Biochemist: The target is the sulfur carrier protein ThiS from Haloferax.

Its sequence is: MQVTVYGPLRSAAGGKTVDVAPSGATVRDLLDAFVARHPSAETHLYDESGGVRPSVRVMVGARKAALDDAIPDGEPVKLFPAMRGG

The starting nanobody is: EVQLVESGGGVVQPGGSLRLSCVASRIIFSYFVLAWYRQTPGNQRDWLATITFRGNAEYADSVKGRFTVSRDNAKNTVYLQMNSLRPEDTALYYCRDNFFGYWGQGTLVTVSS

Predicted structure:
Amino acid sequence: MQVTVYGPLRSAAGGKTVDVAPSGATVRDLLDAFVARHPSAETHLYDESGGVRPSVRVMVGARKAALDDAIPDGEPVKLFPAMRGG
Amino acid sequence: EVQLVESGGGVVQPGGSLRLSCVASRIIFSYFVLAWYRQTPGNQRDWLATITFRGNAEYADSVKGRFTVSRDNAKNTVYLQMNSLRPEDTALYYCRDNFFGYWGQGTLVTVSS
């Protein structure tokens, strides 16, 4: 699936739009698959305990998706990294 | 802080197999991303494989199909299964913590005919 990325994720991914092939059914699985392909994104998405940073946002269309939501089919997906400190 | 210890290196014939281990210690992280690299003298460390906590893995083209990375989260251990080894696979093998950027001390693999 295609994901639009923002901020330092663009450097990590080498572009503004990237393909991600998640191994599972949820938004959480999408983030994990993204980091597998783009490891330098890890610190922008996860804290040192392995939790997704609270300021990370996954937008599906115009709405924020929860991490345990199903991965959308056919809607635009945007991934925003955590801001510094957060 | 993460301390990484690689093991399992040794001497093996071309076509042989070897399994390396990387144990993360000091602070047990149940959720971490690790990568394997290798280095020959006078060269940069080459990335080989990355594995995430949930088991997603990516491989360098040079080892795809021959090497498999896996993990046992209960033991804080990541493995590199190396099959169909070639003399050009001779190197010092490192694991690296992707979050903090720490390196292990390395384990030597020698593939000699």

Structural biologist: Every structure and outcome here is computed rather than measured, with effects judged by comparing predicted interfaces.

Biochemist: Numbering each chain sequentially, the first trial is T50F in the binder. Is that variant stronger or weaker than the start?

Structural biologist: Predicted to be far weaker. The binder's Thr50, in CDR2, only grazes Ala36 and Pro39 of the target, and with phenylalanine there is no reliable placement of the nanobody. I suspect the ring needs more room than this helical surface leaves. The start remains the running best.

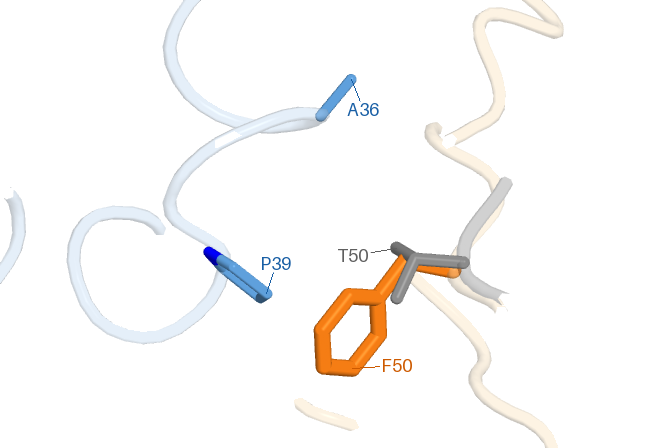
T50F beside target Ala36 and Pro39, with the old side chain in gray, the new one in orange and target residues in blue. Throughout, dashed lines are the polar contacts of just the one model drawn; only those that persist from model to model count as bonds in the text.

Biochemist: Is Y31F+T50L+N56R+F99Y a gain, a loss or neutral for binding?

Structural biologist: A large predicted loss. Beforehand, binder Asn56 hydrogen-bonds to target Ser23 and Asp32, binder Phe99 lies against target Glu42, Thr43, Asp47 and Glu48, and binder Tyr31 has no steady partner. The variant has no dependable pose. Leucine may crowd position 50, but the four effects can't be separated.

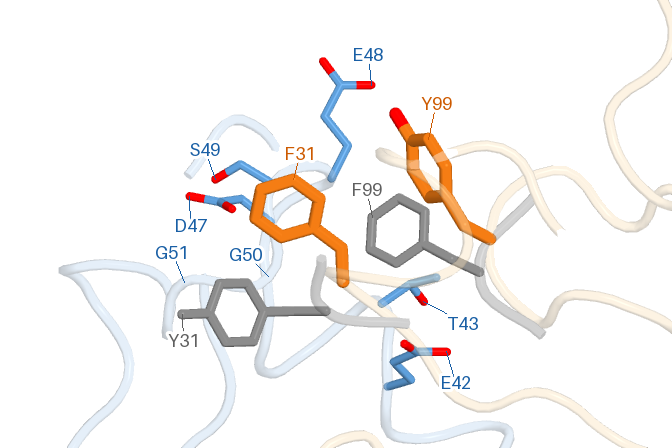
F99Y and Y31F laid onto the earlier pose, near target Glu42, Thr43 and Asp47 through Gly51.

Biochemist: Would ordering R54I give me a better binder than I have now?

Structural biologist: No, a worse one is expected. Arg54 in CDR2 forms a salt bridge with target Asp29 and rests against target Asp32 and Arg28. With isoleucine, the docking becomes uncertain. The positive charge probably earns its place beside two aspartates, despite the like charge of Arg28.

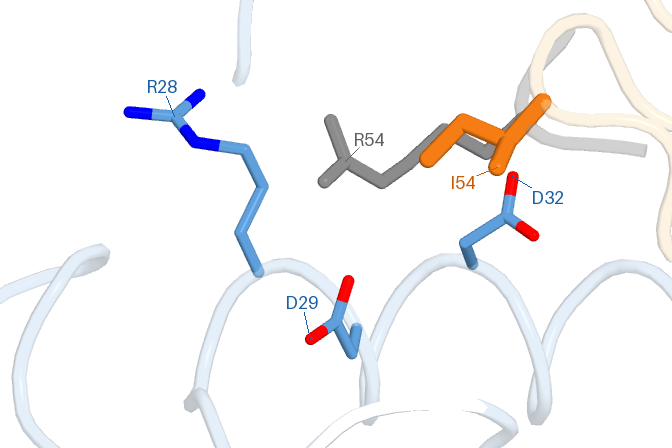
R54I with target Arg28, Asp29 and Asp32.

Biochemist: Rate F29G+Y31L+N98E+F99Y: helps, hurts or neutral?

Structural biologist: It hurts badly in the prediction. Binder Phe29 originally touches target Glu48, while Asn98 in CDR3 hydrogen-bonds to target Glu42 and the Pro39 backbone. No convincing complex emerges after the substitutions. A new glutamate could repel Glu42, and glycine could loosen CDR1, though neither is tested alone.

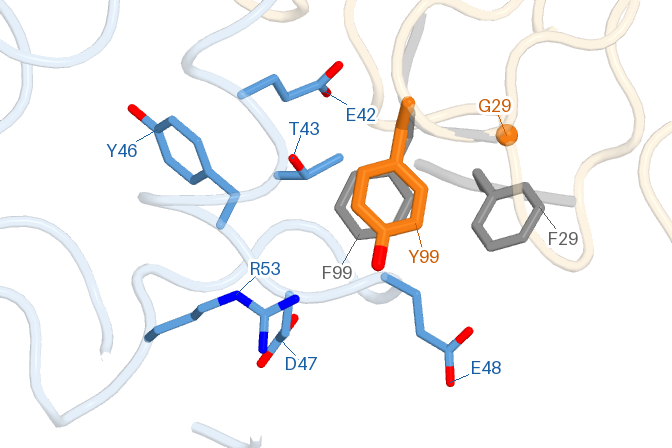
F99Y and F29G laid onto the earlier pose, with target residues including Glu42, Thr43, Asp47 and Glu48.

Biochemist: Is T52G stronger or weaker than the running best?

Structural biologist: Much weaker, as modelled. Thr52 in CDR2 hydrogen-bonds to target Asp32 and nestles against both it and Ala36. Glycine has neither the hydroxyl nor the methyl group, which may be why the variant finds no clear position on the target.

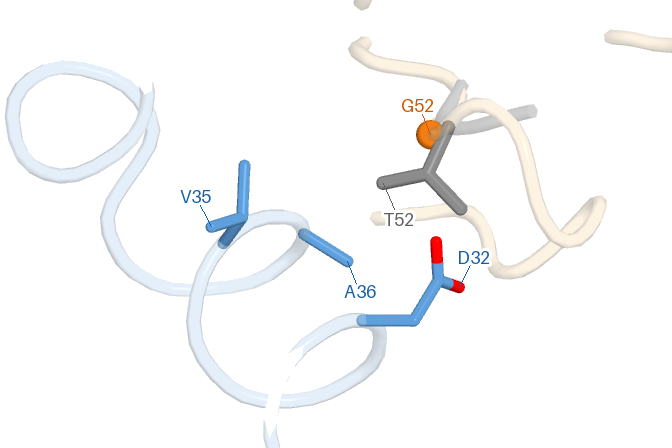
T52G laid onto the earlier pose, beside target Asp32, Val35 and Ala36.

Biochemist: How would you label V33T: gain, loss or neutral?

Structural biologist: A predicted loss. Val33 in CDR1 sits against target Glu42, and the threonine variant can't be placed with confidence. The two side chains have nearly the same shape, so the added polarity may matter in this setting, but the contacts don't settle it.

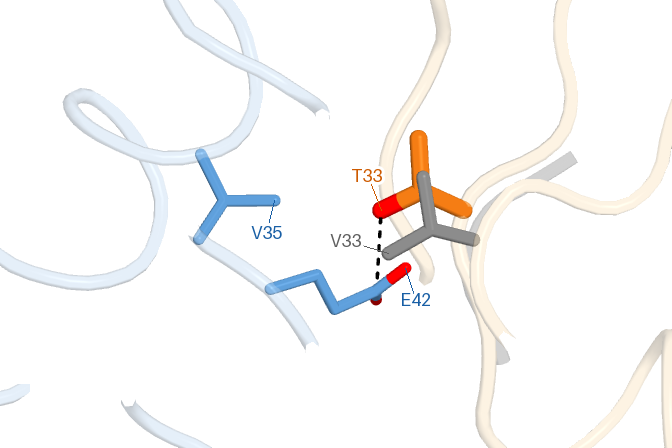
V33T with target Val35 and Glu42.

Biochemist: Would F32H get me a better binder?

Structural biologist: Yes, a better one by prediction. Phe32 in CDR1 hardly reaches target Glu42, whereas histidine hydrogen-bonds to the backbone of target Glu48. A ring that can donate a hydrogen bond seems to suit that loop. Binder Ile28 and Tyr31 also pick up target Glu48 and Ser49 respectively, while binder Phe29 leaves Glu48 and binder Asn56 leaves target Ala33. This becomes the running best.

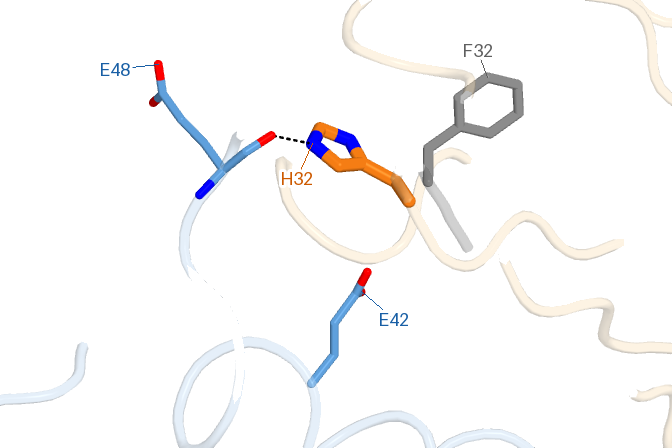
F32H with target Glu42 and Glu48.

Biochemist: Does adding T50S+F53R+N56T+M98 in place of Asn98, that is, T50S+F53R+N56T+N98M, help, hurt or make no difference?

Structural biologist: It is predicted to help, and all four carry forward. Binder Ser50 hydrogen-bonds to the backbone of target Ala36 and fits against Ala36 and Pro39, which threonine only brushed. Binder Arg53 replaces a mostly idle phenylalanine, forming a salt bridge with target Glu42 and touching Tyr46 and Gly50. Binder Thr56 keeps the bond to target Asp32, drops the one to Ser23 and meets Ala36. Binder Met98 gives up asparagine's hydrogen bonds and lies along target Pro39 and Glu42.

Elsewhere, binder Val33 and Trp47 close in on Pro39, though binder Phe99 loses its backbone bond to Glu42. Snugger packing around the proline may contribute, but no single substitution can take the credit.

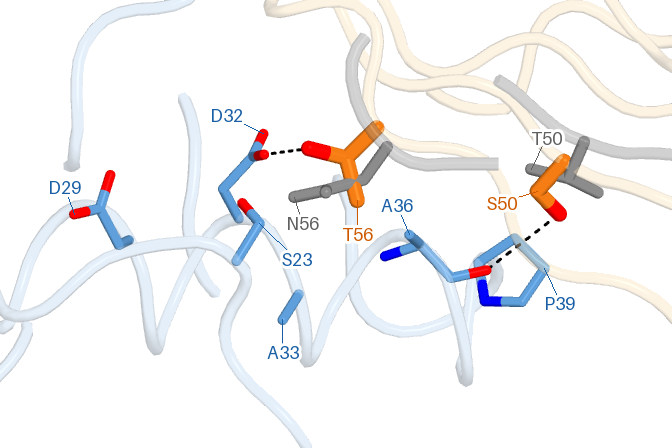
N56T and T50S with target residues including Ser23, Asp32, Ala36 and Pro39.

Biochemist: Is Y31N+H32Y+V33L stronger or weaker than that?

Structural biologist: Neither, it is predicted to be about on par. Binder Asn31 adds a hydrogen bond to the backbone of target Ser49, and binder Tyr32 preserves the one to target Glu48. Binder Leu33 keeps valine's packing partners but loses its backbone bond to target Glu42, and some packing slips elsewhere. The changes may offset each other, and none is kept.

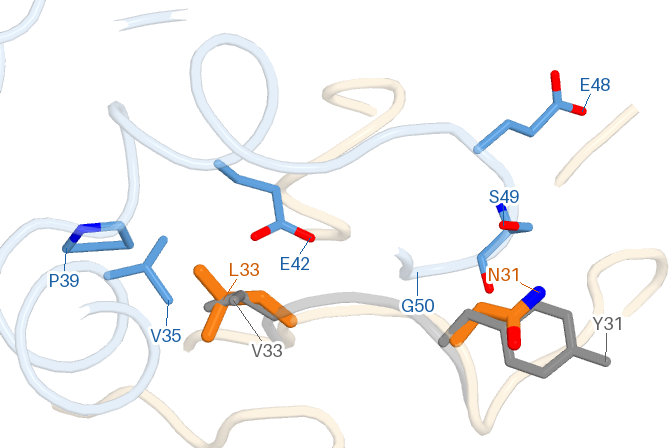
V33L and Y31N with target residues including Val35, Pro39, Glu42 and Ser49.

Biochemist: Gain, loss or neutral for S50Y?

Structural biologist: A large computed loss. Binder Ser50 sits close enough to bond with the backbone of target Ala36, and tyrosine leaves no trustworthy pose. As with phenylalanine earlier, the likely problem is a ring in a space that fits only a small side chain.

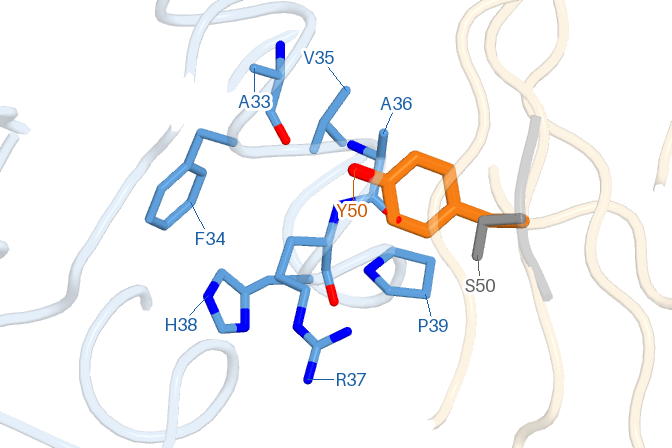
S50Y laid onto the earlier pose, against target Ala33 through Pro39.

Biochemist: Would ordering I28K+Y31Q+T56I improve on what I have?

Structural biologist: No, expect a worse binder. Binder Lys28 loses isoleucine's contact with target Glu48, despite the complementary charge, while binder Gln31 still touches target Ser49. Binder Ile56 rests on target Asp32 but cannot hydrogen-bond to it as threonine does. Leaving that carboxylate against a nonpolar group is one plausible cost, alongside lost packing on target Val35 and Pro39.

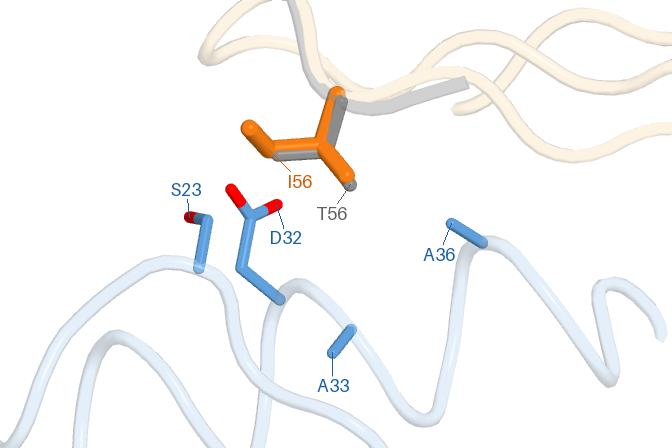
T56I with target Ser23, Asp32, Ala33 and Ala36.

Biochemist: Rate H32R+R53S+E58D+M98I: helps, hurts or neutral?

Structural biologist: Neutral in the prediction. Binder Ser53 loses the contacts arginine made, but binder Arg32 takes over the salt bridge to target Glu42 and bonds to the backbone of Asp47 and Glu48. Binder Asp58 retains glutamate's salt bridge with target Arg37, and binder Ile98 holds target Pro39 but not Glu42. Binder Phe99 regains its backbone bond to Glu42, while Ile28 and Phe100 come away from target Glu48. It looks like an even trade, and the running best stands.

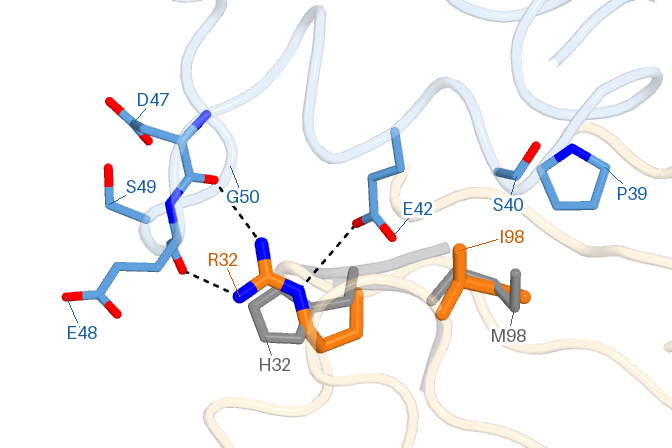
H32R and M98I with target residues including Pro39, Glu42, Asp47 and Glu48.

Biochemist: Is V33T+E58D+F99Y a stronger or weaker binder than the running best?

Structural biologist: Stronger, as predicted, so it becomes the running best. Binder Thr33 keeps the backbone bond to target Glu42 and adds a side-chain hydrogen bond, while giving up contact with target Pro39. Binder Asp58 still pairs with target Arg37, and binder Tyr99 covers the same residues as phenylalanine. The new bond is a tempting explanation, but V33T alone did worse in the starting design. Either its value depends on the surrounding residues, or the other two substitutions supply the gain.

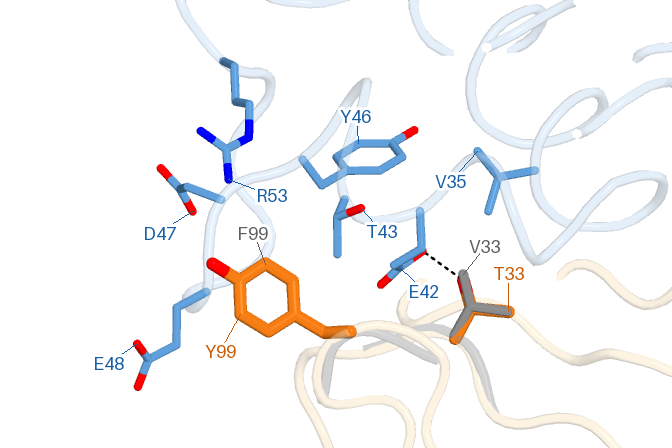
F99Y and V33T with target residues including Val35, Glu42, Thr43, Asp47 and Glu48.

Biochemist: Label Y31V+H32K+D58Y as gain, loss or neutral.

Structural biologist: A heavy predicted loss. In the running best, binder Tyr31 touches target Ser49, binder His32 bonds to the backbone of target Glu48, and binder Asp58 pairs with target Arg37. The variant has no well-defined binding mode. Swapping that acid for a bulky neutral ring could be responsible, as could the CDR1 changes.

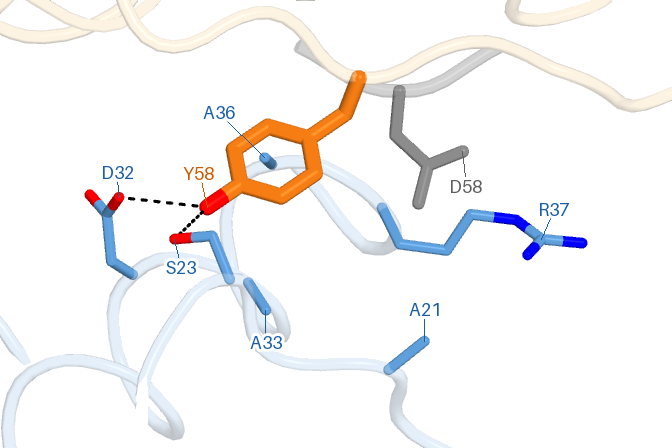
D58Y with target residues including Ala33, Ala36 and Arg37.

Biochemist: Would I get a better binder by ordering M98T?

Structural biologist: No, it is modelled as worse. Binder Met98 lies against target Pro39 and Glu42. Threonine still touches the proline and hydrogen-bonds to Glu42, and binder Tyr99 gains a bond to the backbone of target Glu48, but binder Ser50 loses contact with Pro39. Methionine's longer nonpolar surface seems to be worth more here than the extra hydrogen bonds.

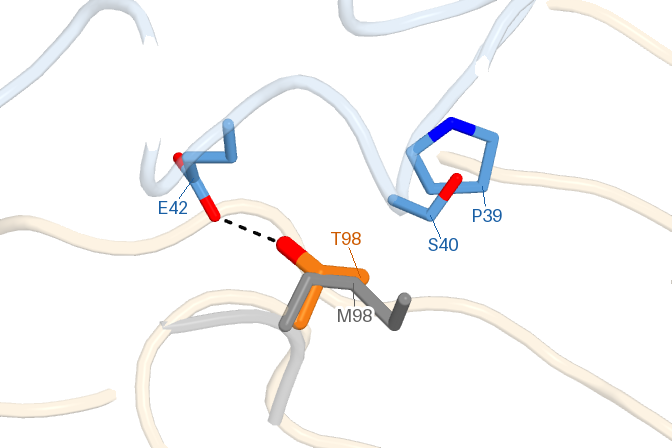
M98T with target Pro39, Ser40 and Glu42.

Biochemist: Does T52Y help, hurt or leave things level?

Structural biologist: It is predicted to hurt greatly. Binder Thr52 bonds to target Asp32 and tucks against Ala36, while the tyrosine variant has no credible docking. Since glycine also fared badly, the site appears to need a compact side chain that both fills the space and offers a hydroxyl.

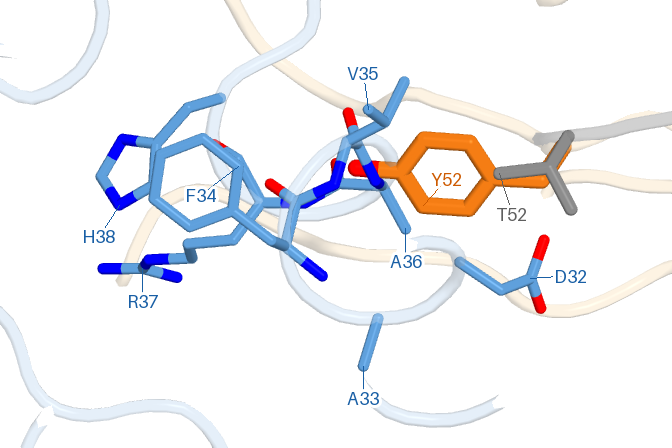
T52Y laid onto the earlier pose, against target Asp32 through His38.

Biochemist: Is R53K stronger or weaker than the running best?

Structural biologist: Neither, the prediction puts them about level. In the current design, binder Arg53 only rests on target Gly50, without its earlier salt bridge. Lysine keeps that contact and adds a hydrogen bond to the same residue's backbone. Either long, basic side chain seems acceptable, and arginine stays.

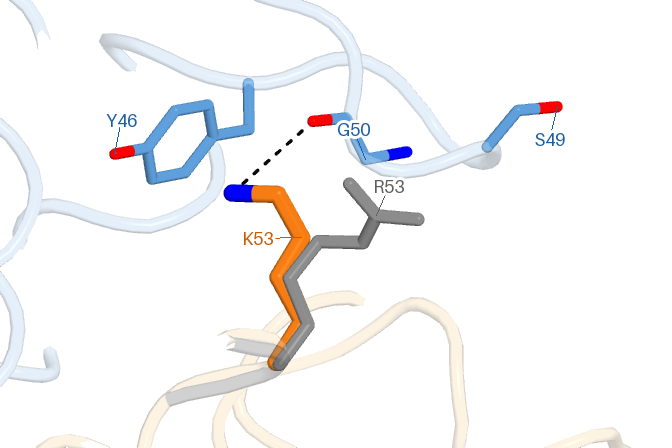
R53K with target Tyr46, Ser49 and Gly50.

Biochemist: Is Y31Q+T33G+S50R+T52I a gain, a loss or neutral?

Structural biologist: A large predicted loss, with the nanobody in a different pose. Binder Arg50 now forms a salt bridge with target Asp32, and binder Ile52 moves from target Asp32 and Ala36 to Glu42 and Tyr46. Binder Gly33 loses threonine's bonds to Glu42, and binder Gln31 leaves target Ser49 and only skims Ala36. Arginine probably can't fit the original arrangement, though the other substitutions remove useful contacts too.

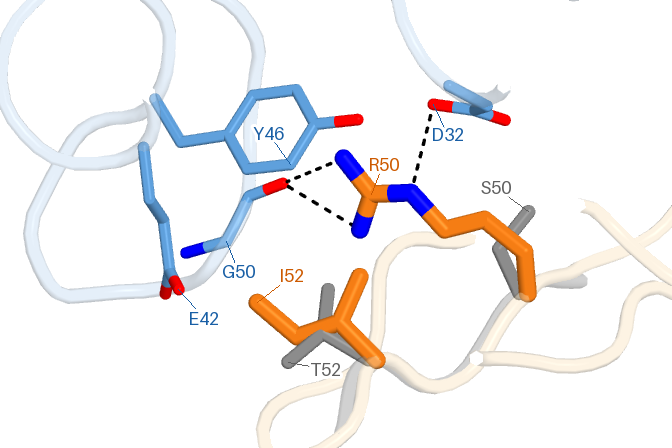
S50R and T52I with the old binder laid onto the new pose, near target Asp32, Glu42, Tyr46 and Gly50.

Biochemist: Which design is best overall?

Structural biologist: The one carrying F32H+V33T+T50S+F53R+N56T+E58D+N98M+F99Y. It is predicted to bind far better than the start, with a confidently modelled interface.

Its sequence is: EVQLVESGGGVVQPGGSLRLSCVASRIIFSYHTLAWYRQTPGNQRDWLASITRRGTADYADSVKGRFTVSRDNAKNTVYLQMNSLRPEDTALYYCRDMYFGYWGQGTLVTVSS

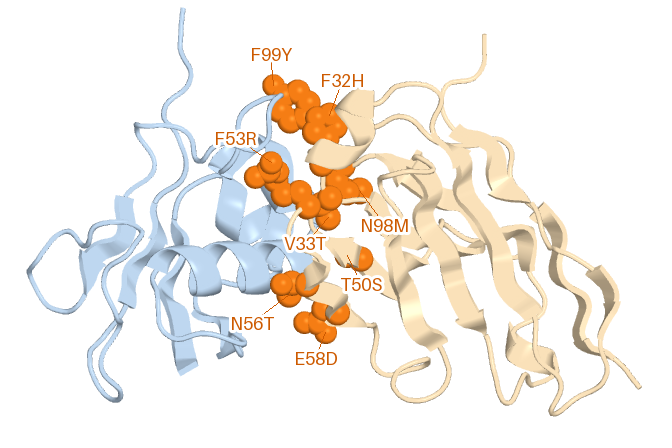
The whole final complex, with the target in pale blue, the binder in pale orange and side chains that differ from the start as orange spheres.

Biochemist: So what does this target want from a binder?

Structural biologist: Along the target's helix from Asp29 to Arg37, the predictions favor small hydroxyl side chains flanked by complementary charges. Binder Ser50 bonds to the backbone of target Ala36, and binder Thr52 and Thr56 bond to target Asp32. A basic residue at binder position 54 pairs with target Asp29, and an acid at 58 pairs with target Arg37.

Around target Pro39, Glu42 and the Glu48 loop, they favor packing from binder Met98 and an aromatic residue at 99, plus a hydrogen-bond donor such as histidine at 32. Binder Thr33 bonds to Glu42 in the best design, but is not shown to help on its own. Binder position 53 accepts arginine or lysine.

They argue against bulk at binder position 50, glycine or a large ring at 52, isoleucine in place of the charge at 54, and shortening Met98 to threonine. Less certainly, since those substitutions come in groups, they disfavor losing the hydrogen bond at 56 or the acid at 58.